The surface this nanobody covers, on a phage protein from Selenomonas, is a hydrophobic patch formed by strands and a helix, bordered by lysines and a glutamate-rich tail.

The target sequence: MKKIIGGKKYDTETAKELGHKDNINGRDIIACNDMNYQESTLYLKKTGEFFLHRNGGANTPYYDEAIEPITEDEAKRWAENAMTVEEYEAIWGEVEE

The starting nanobody: QVQLVESGGGLVQAGDSLRLSCAASGRTGVILTMGWFRQAPGKERERVASIEIVDDDTDYADSVKGRFTISRDNAKRTLYLQMNTLKPEDTAVYYCAAENSRGVTYWGQGTQVTVSS

Structure prediction before any mutation:
Amino acid sequence: MKKIIGGKKYDTETAKELGHKDNINGRDIIACNDMNYQESTLYLKKTGEFFLHRNGGANTPYYDEAIEPITEDEAKRWAENAMTVEEYEAIWGEVEE
Amino acid sequence: QVQLVESGGGLVQAGDSLRLSCAASGRTGVILTMGWFRQAPGKERERVASIEIVDDDTDYADSVKGRFTISRDNAKRTLYLQMNTLKPEDTAVYYCAAENSRGVTYWGQGTQVTVSS
């Protein structure tokens, strides 16, 4: 998916996928057609900017597939809920205890 | 404290191979580019190879094309340089460098590579 937002290009094919989260427990293809299905994916652009790609079923706010530019702080908040410590530190380096 | 630590250097004969490693530690921020540089005695530091983290786009100095290969392991935050068909003119201190998304560049302390004829 690609979009122009605020005069900048966002392209899930050229950006690096950093992490993914959804509300599917398992890989049932029937569950992927669920009207309550939600997913989001965090991307890093070559510029160092972040964005989310969101998609979901008709009963969710993600029904209209979208790209959302986000700040680094917003990306960190998202990652804290979606990644292991090891995955987080692979992106930003070691965190304080 | 951010550290880049090189390893794998040593004394070898012409035609030999070496593999250099560079491990990044500490609070680096988002690294966008990593690379290898080298400096021989009495010469200016020169870029040997670089890699862009987002798309793995690589670039090499003409003097090492076809002989050296840059690669990385993102999970371990480790950069590699495979050096094949080494020549005496490859003798230098080799430095790892990383540039983050804020334009800050970190440098390692260097590892010596010596190629005898």
């Amino acid at each position: 998916m690609k979009k122009i937002i605020g005069g900048k290009k966002y392209d899930t094919e050229t950006a690096k996928e950093l992490g993914h989260k959804d509300n599917i427990n398992g890989r049932d293809i029937i569950a992927c057609n669920d009207m309550n299905y939600q997913e989001s994916t965090l991307y890093l652009k070559k510029t160092g900017e972040f964005f989310l790609h969101r998609n979901g079923g008709a009963n969710t706010p993600y029904y209209d597939e979208a790209i959302e530019p986000i700040t680094e702080d917003e990306a960190k908040r998202w990652a804290e809920n979606a990644m292991t410590v090891e995955e987080y530190e692979a992106i930003w380096g070691e965190v304080e205890e | 404290q951010v550290q880049l630590v090189e390893s794998g250097g040593g004394l070898v004969q012409a035609g030999d191979s070496l593999r250099l490693s560079c491990a990044a530690s500490g609070r680096t921020g988002v690294i966008l580019t990593m690379g290898w540089f080298r400096q021989a005695p009495g010469k200016e530091r020169e870029r040997v190879a670089s890699i862009e983290i987002v798309d793995d786009d690589t670039d090499y100095a003409d003097s090492v094309k076809g002989r050296f290969t840059i690669s990385r392991d993102n999970a371990k935050r480790t950069l590699y340089l495979q050096m094949n068909t080494l020549k005496p003119e490859d003798t230098a201190v080799y430095y790892c460098a990383a540039e983050n998304s804020r334009g800050v560049t970190y440098w390692g302390q260097g590892t010596q590579v010596t190629v005898s004829s």

Every structure here, and every gain, loss or tie, is computed rather than measured. Numbering runs sequentially along each chain, not by an antibody scheme.

At the start, Val30 in the binder's CDR1 loop rests on target Leu44, Phe50 and Trp92, while Asp55 in its CDR2 forms a salt bridge with target Lys46. All mutations are in the binder, and each mutant is built on and compared with the best design so far, the incumbent.

Problem. What happens with proline in place of Ile53, isoleucine in place of Val54 and threonine in place of Ser101?

Solution. Binding is predicted to weaken greatly. Val54 in CDR2 normally nestles among target Ala15, Lys16 and Leu44 through Lys46, while the other two residues only graze the target. The mutant cannot be placed reliably, so no single cause emerges.

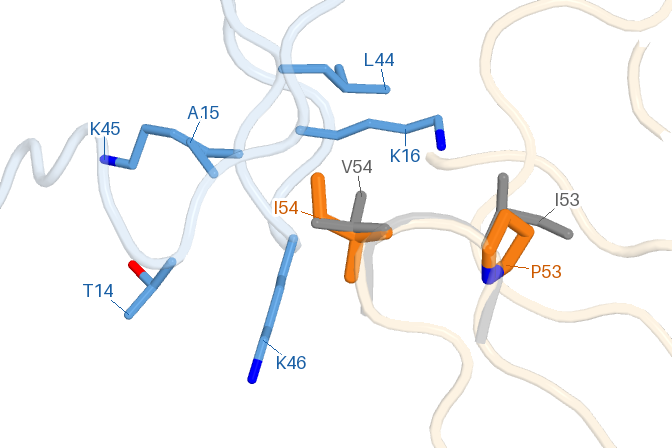
Proline at 53 and isoleucine at 54, overlaid on the incumbent's pose near target Lys16 and Leu44, with old side chains gray, new ones orange and target residues blue. Throughout, dashed lines are the polar contacts of just the one model drawn; the text counts only contacts that most of the models share.

Problem. In CDR1, what about asparagine in place of Arg27, glutamine in place of Gly29 and arginine in place of Leu32?

Solution. This mutant is predicted to bind far worse. Its pose is uncertain, but asparagine cannot keep Arg27's salt bridge to target Glu96, and arginine brings charge where Leu32 lies against target Gly48. Either could contribute.

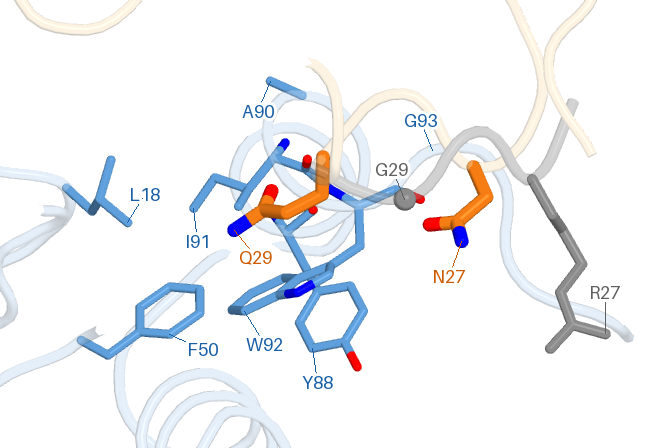
Asparagine at 27 and glutamine at 29, overlaid near target Trp92 and Gly93.

Problem. What does threonine in place of Ser101, in CDR3, do alone?

Solution. It is predicted to weaken binding. Where serine skims target Gly48, threonine packs against it and hydrogen-bonds to target Glu72. These added contacts do not explain the decline.

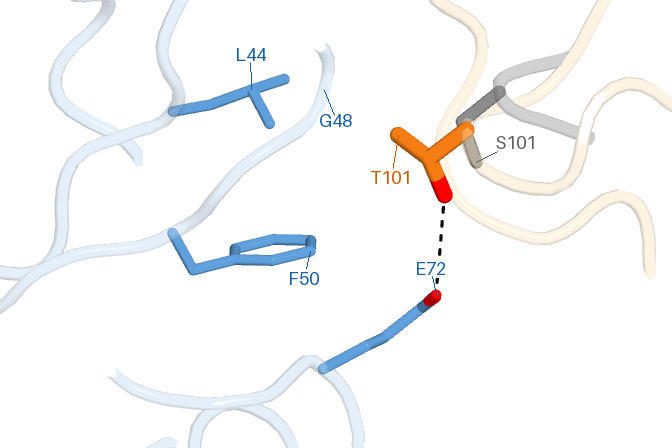
Threonine at 101 beside target Gly48 and Glu72.

Problem. What follows from methionine in place of Ile53, alanine in place of Val54 and leucine in place of Arg102?

Solution. Much weaker binding is predicted, with no dependable pose. Alanine offers less packing surface than valine, and leucine cannot replace Arg102's salt bridge to target Glu72, but the effects cannot be separated.

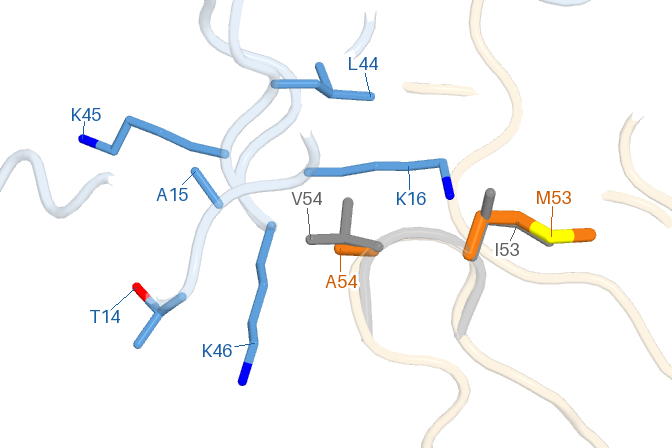
Methionine at 53 and alanine at 54, overlaid near target Lys16 and Leu44.

Problem. How does the binder fare with serine in place of Thr28, proline in place of Gly29 and glycine in place of Arg102?

Solution. It is predicted to bind far better and becomes the incumbent. The backbone hydrogen bond with target Trp92 shifts from position 29 to Ser28. Binder Arg27 now lies along target Gly93 and Glu94, and the backbone of binder Val30 bonds to target Glu72, which has lost its salt bridge to position 102. Some contacts go, including Val30's packing on target Trp92. Proline may stiffen CDR1 in a useful shape, though no mutation can be credited alone.

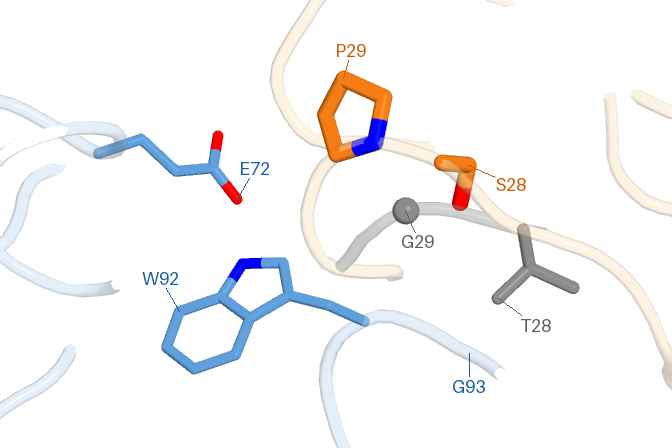
Serine at 28 and proline at 29 with target Glu72, Trp92 and Gly93.

Problem. What comes of tryptophan in place of the new Ser28?

Solution. Predicted binding falls sharply. The backbone bond to target Trp92 survives, while binder Arg27 stops packing on target Gly93 and binder Gly26 regains a backbone-to-backbone bond with target Glu94. The bulky ring may shift the loop, though these small changes hardly explain so large a loss.

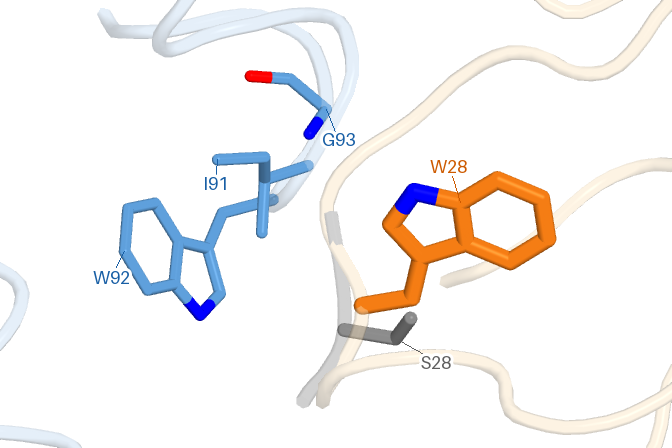
Tryptophan at 28 beside target Ile91, Trp92 and Gly93.

Problem. What about glutamate in place of Leu32, leucine in place of Ile53 and arginine in place of Val54?

Solution. Together they are predicted to weaken binding severely. Leu32 and Val54 both touch target Leu44 in the incumbent, and burying charges there is probably costly, although the mutant's own contacts are unresolved.

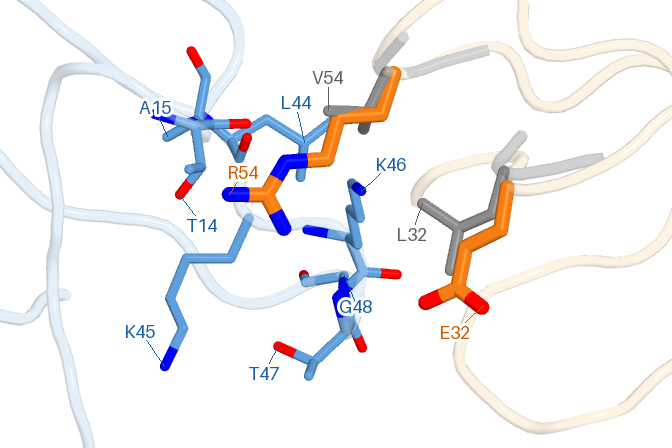
Glutamate at 32 and arginine at 54, overlaid near target Leu44, Lys46 and Gly48.

Problem. What if tyrosine stands in place of each of Arg27, Pro29 and Val54?

Solution. The mutant is predicted to bind much worse, and its placement is unreliable. It gives up the charge that pairs with target Glu96 and swaps two compact residues for large rings, any of which might matter.

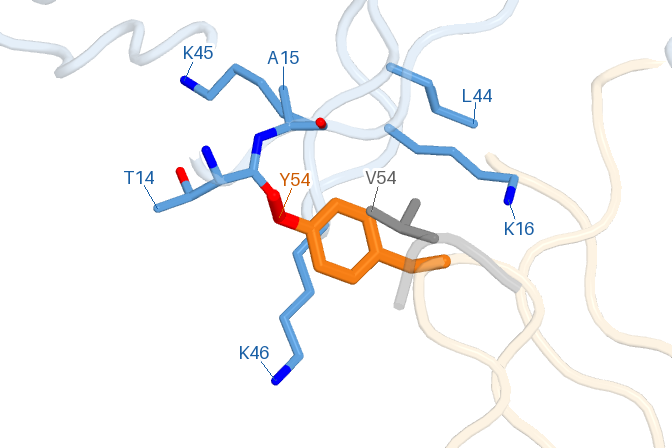
Tyrosine at 54 near target Lys16, Leu44 and Lys46.

Problem. How does proline in place of Gly26 affect matters?

Solution. A large loss of binding is predicted, and no trustworthy pose results. Glycine only brushes target Trp92 through Glu94, so its value may lie in the backbone, where proline restricts the angles and removes an amide hydrogen.

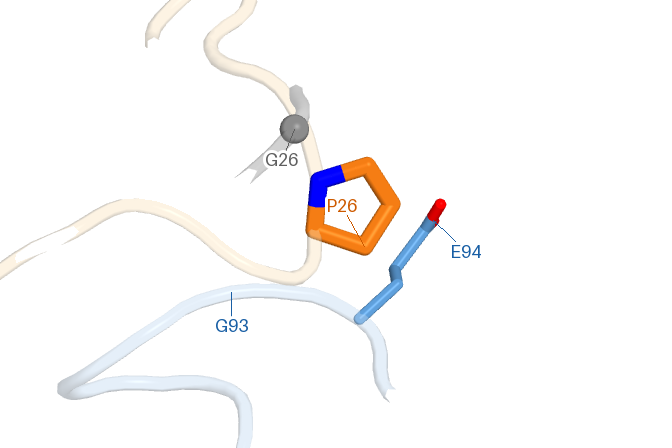
Proline at 26, overlaid near target Gly93 and Glu94.

Problem. What does tyrosine in place of Val54 do by itself?

Solution. It is predicted to weaken binding greatly. Valine contacts target Lys16, Leu44 and Lys46, whereas tyrosine keeps only Lys46, and binder Asp55 stops packing on that lysine. The ring seems too large for the niche.

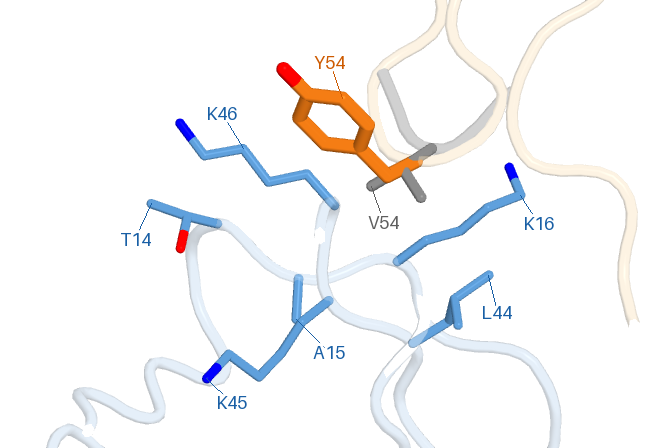
Tyrosine at 54 with target Ala15, Lys16, Leu44 and Lys46.

Problem. What results from asparagine in place of Gly26, tryptophan in place of Ser28 and valine in place of Pro29?

Solution. Far worse binding is predicted. This stretch normally runs beside target Trp92, but the mutant's arrangement is uncertain. The tryptophan, already unfavorable alone, may be enough to account for the result.

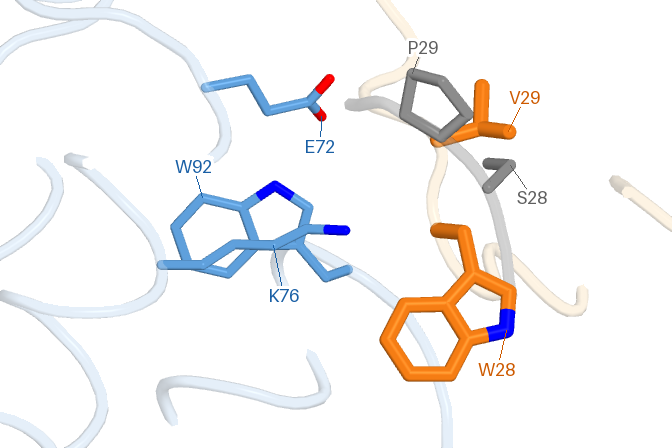
Tryptophan at 28 and valine at 29 near target Glu72, Lys76 and Trp92.

Problem. In CDR2, what happens with tyrosine in place of Ile53?

Solution. The mutation is predicted to strengthen binding and is carried forward in a new incumbent. Isoleucine scarcely reaches target Lys16, whereas tyrosine lies against target Lys16, Leu18 and Leu44. Its ring plausibly covers the two leucines and the lysine's hydrocarbon stem, widening the hydrophobic interface.

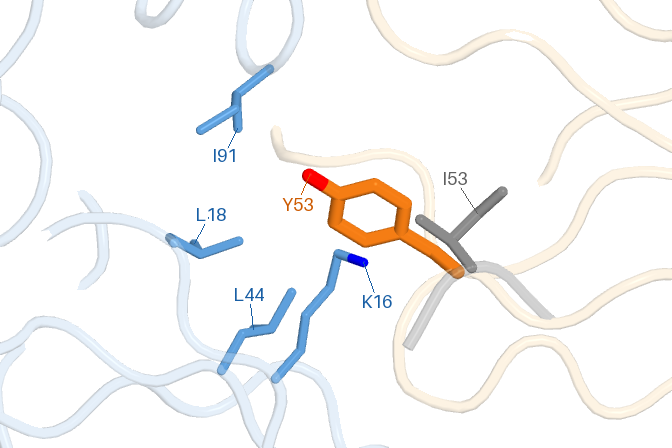
Tyrosine at 53 with target Lys16, Leu18 and Leu44.

Problem. What about asparagine in place of Ser101?

Solution. Predicted binding is essentially unchanged, so serine stays. Serine by now hydrogen-bonds to target Glu72. Asparagine keeps that bond, packs on target Gly48 and bonds to its backbone, but binder Gly26 loses its bond to target Glu94. The changes may cancel.

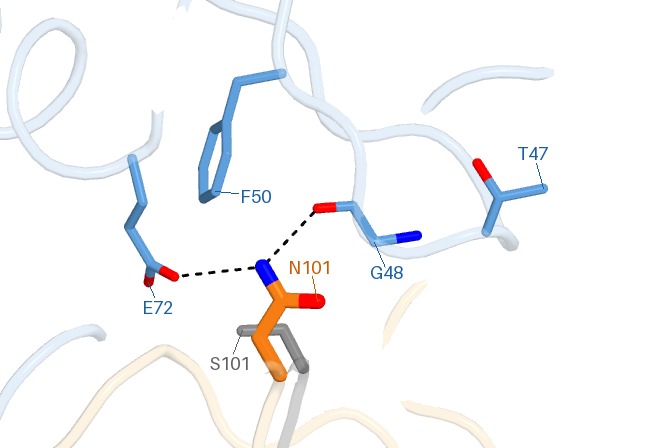
Asparagine at 101 beside target Gly48 and Glu72.

Problem. What follows from aspartate in place of Ser28, phenylalanine in place of Leu32 and valine in place of Ser101?

Solution. This mutant is predicted to bind far worse, without a credible pose. Valine cannot offer serine's hydrogen bond to target Glu72, phenylalanine may crowd target Gly48, and aspartate adds negative charge near the acidic tail. Their shares are unknown.

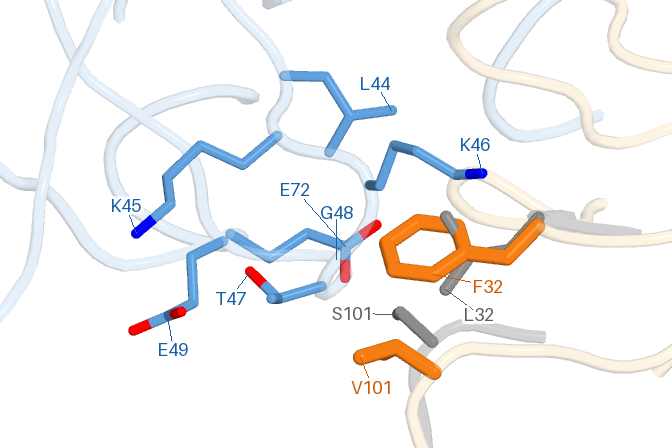
Phenylalanine at 32 and valine at 101, overlaid near target Gly48 and Glu72.

Problem. How does leucine in place of Val54 fare?

Solution. Binding is predicted to weaken sharply. Leucine touches the same target residues, Lys16 and Leu44 through Lys46, but binder Asp55 loses both its packing and its salt bridge with target Lys46. As with tyrosine, extra bulk appears to dislodge the neighbor.

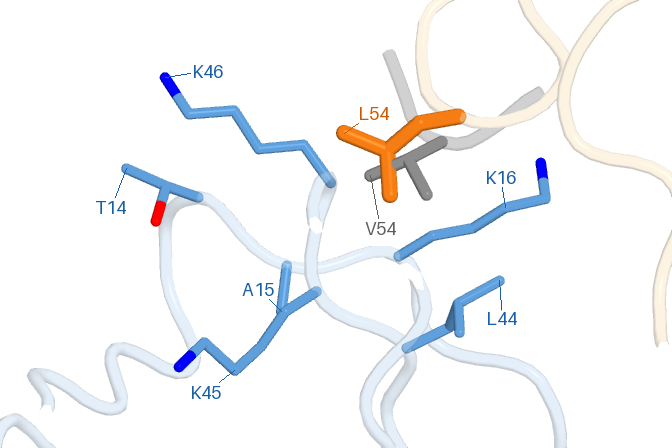
Leucine at 54 among target Lys16, Leu44, Lys45 and Lys46.

Problem. What comes of threonine in place of Arg27, valine in place of Ser28 and lysine in place of Ser101?

Solution. The combination is predicted to bind much worse. Threonine merely skims the tail, losing arginine's packing, its bond to the backbone of target Glu94 and its salt bridge to target Glu96. Valine retains the backbone bond with target Trp92, while lysine touches target Gly48 but drops the bond to target Glu72. The lost grip on the tail is a likely contributor, though it is not isolated.

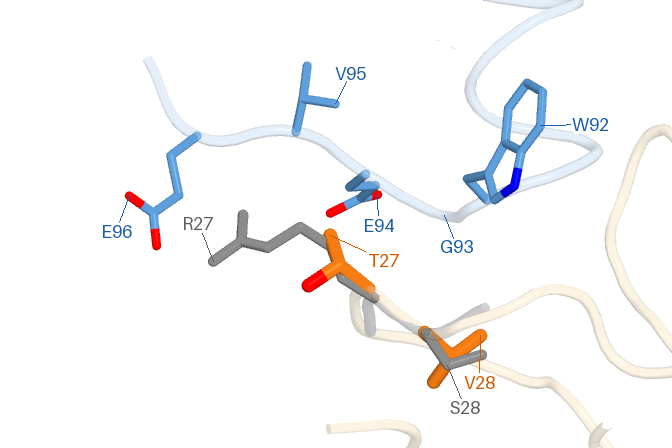
Threonine at 27 and valine at 28 along target Trp92 through Glu96.

The best design carries serine in place of Thr28, proline in place of Gly29, tyrosine in place of Ile53 and glycine in place of Arg102. It is predicted to bind far better than the start, with a confidently modelled interface.

Its sequence: QVQLVESGGGLVQAGDSLRLSCAASGRSPVILTMGWFRQAPGKERERVASIEYVDDDTDYADSVKGRFTISRDNAKRTLYLQMNTLKPEDTAVYYCAAENSGGVTYWGQGTQVTVSS

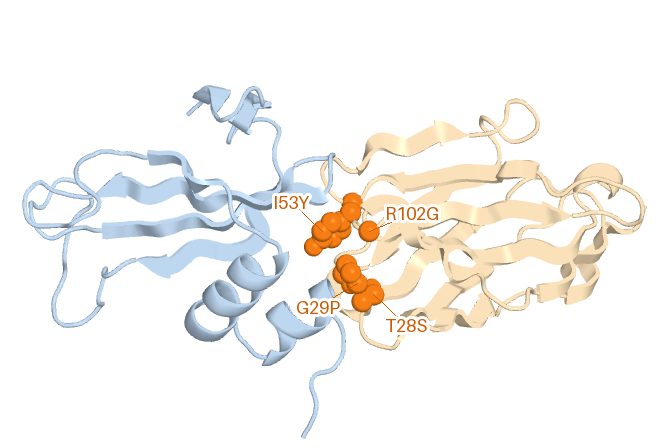
The whole final complex, with the target pale blue, the binder pale orange and side chains that differ from the start as orange spheres.

What, then, does this target want? The predictions favor a CDR1 that follows the target's last helix and acidic tail: glycine at 26, a long, positive Arg27 reaching target Glu96, and a small Ser28 whose backbone bonds to target Trp92. Ser28, Pro29 and Gly102 are supported as a set.

On the strands, they favor nonpolar surfaces of the right size. Binder Val30 covers target Leu44, Phe50 and Ile91, binder Leu32 meets target Gly48, and the binder's aromatic Tyr53 extends to target Leu18. Position 54 calls for compact valine, which leaves binder Asp55 paired with target Lys46. At 101, serine or asparagine supplies a hydrogen bond to target Glu72.

The predictions disfavor proline at 26, tryptophan at 28, larger residues at 54 and, in the starting design, threonine at 101. Replacing Arg27 or Leu32 also looks risky, though that evidence comes only from combined mutations. Added contacts alone do not ensure better predicted binding, so a new side chain should also be judged by what it does to its neighbors.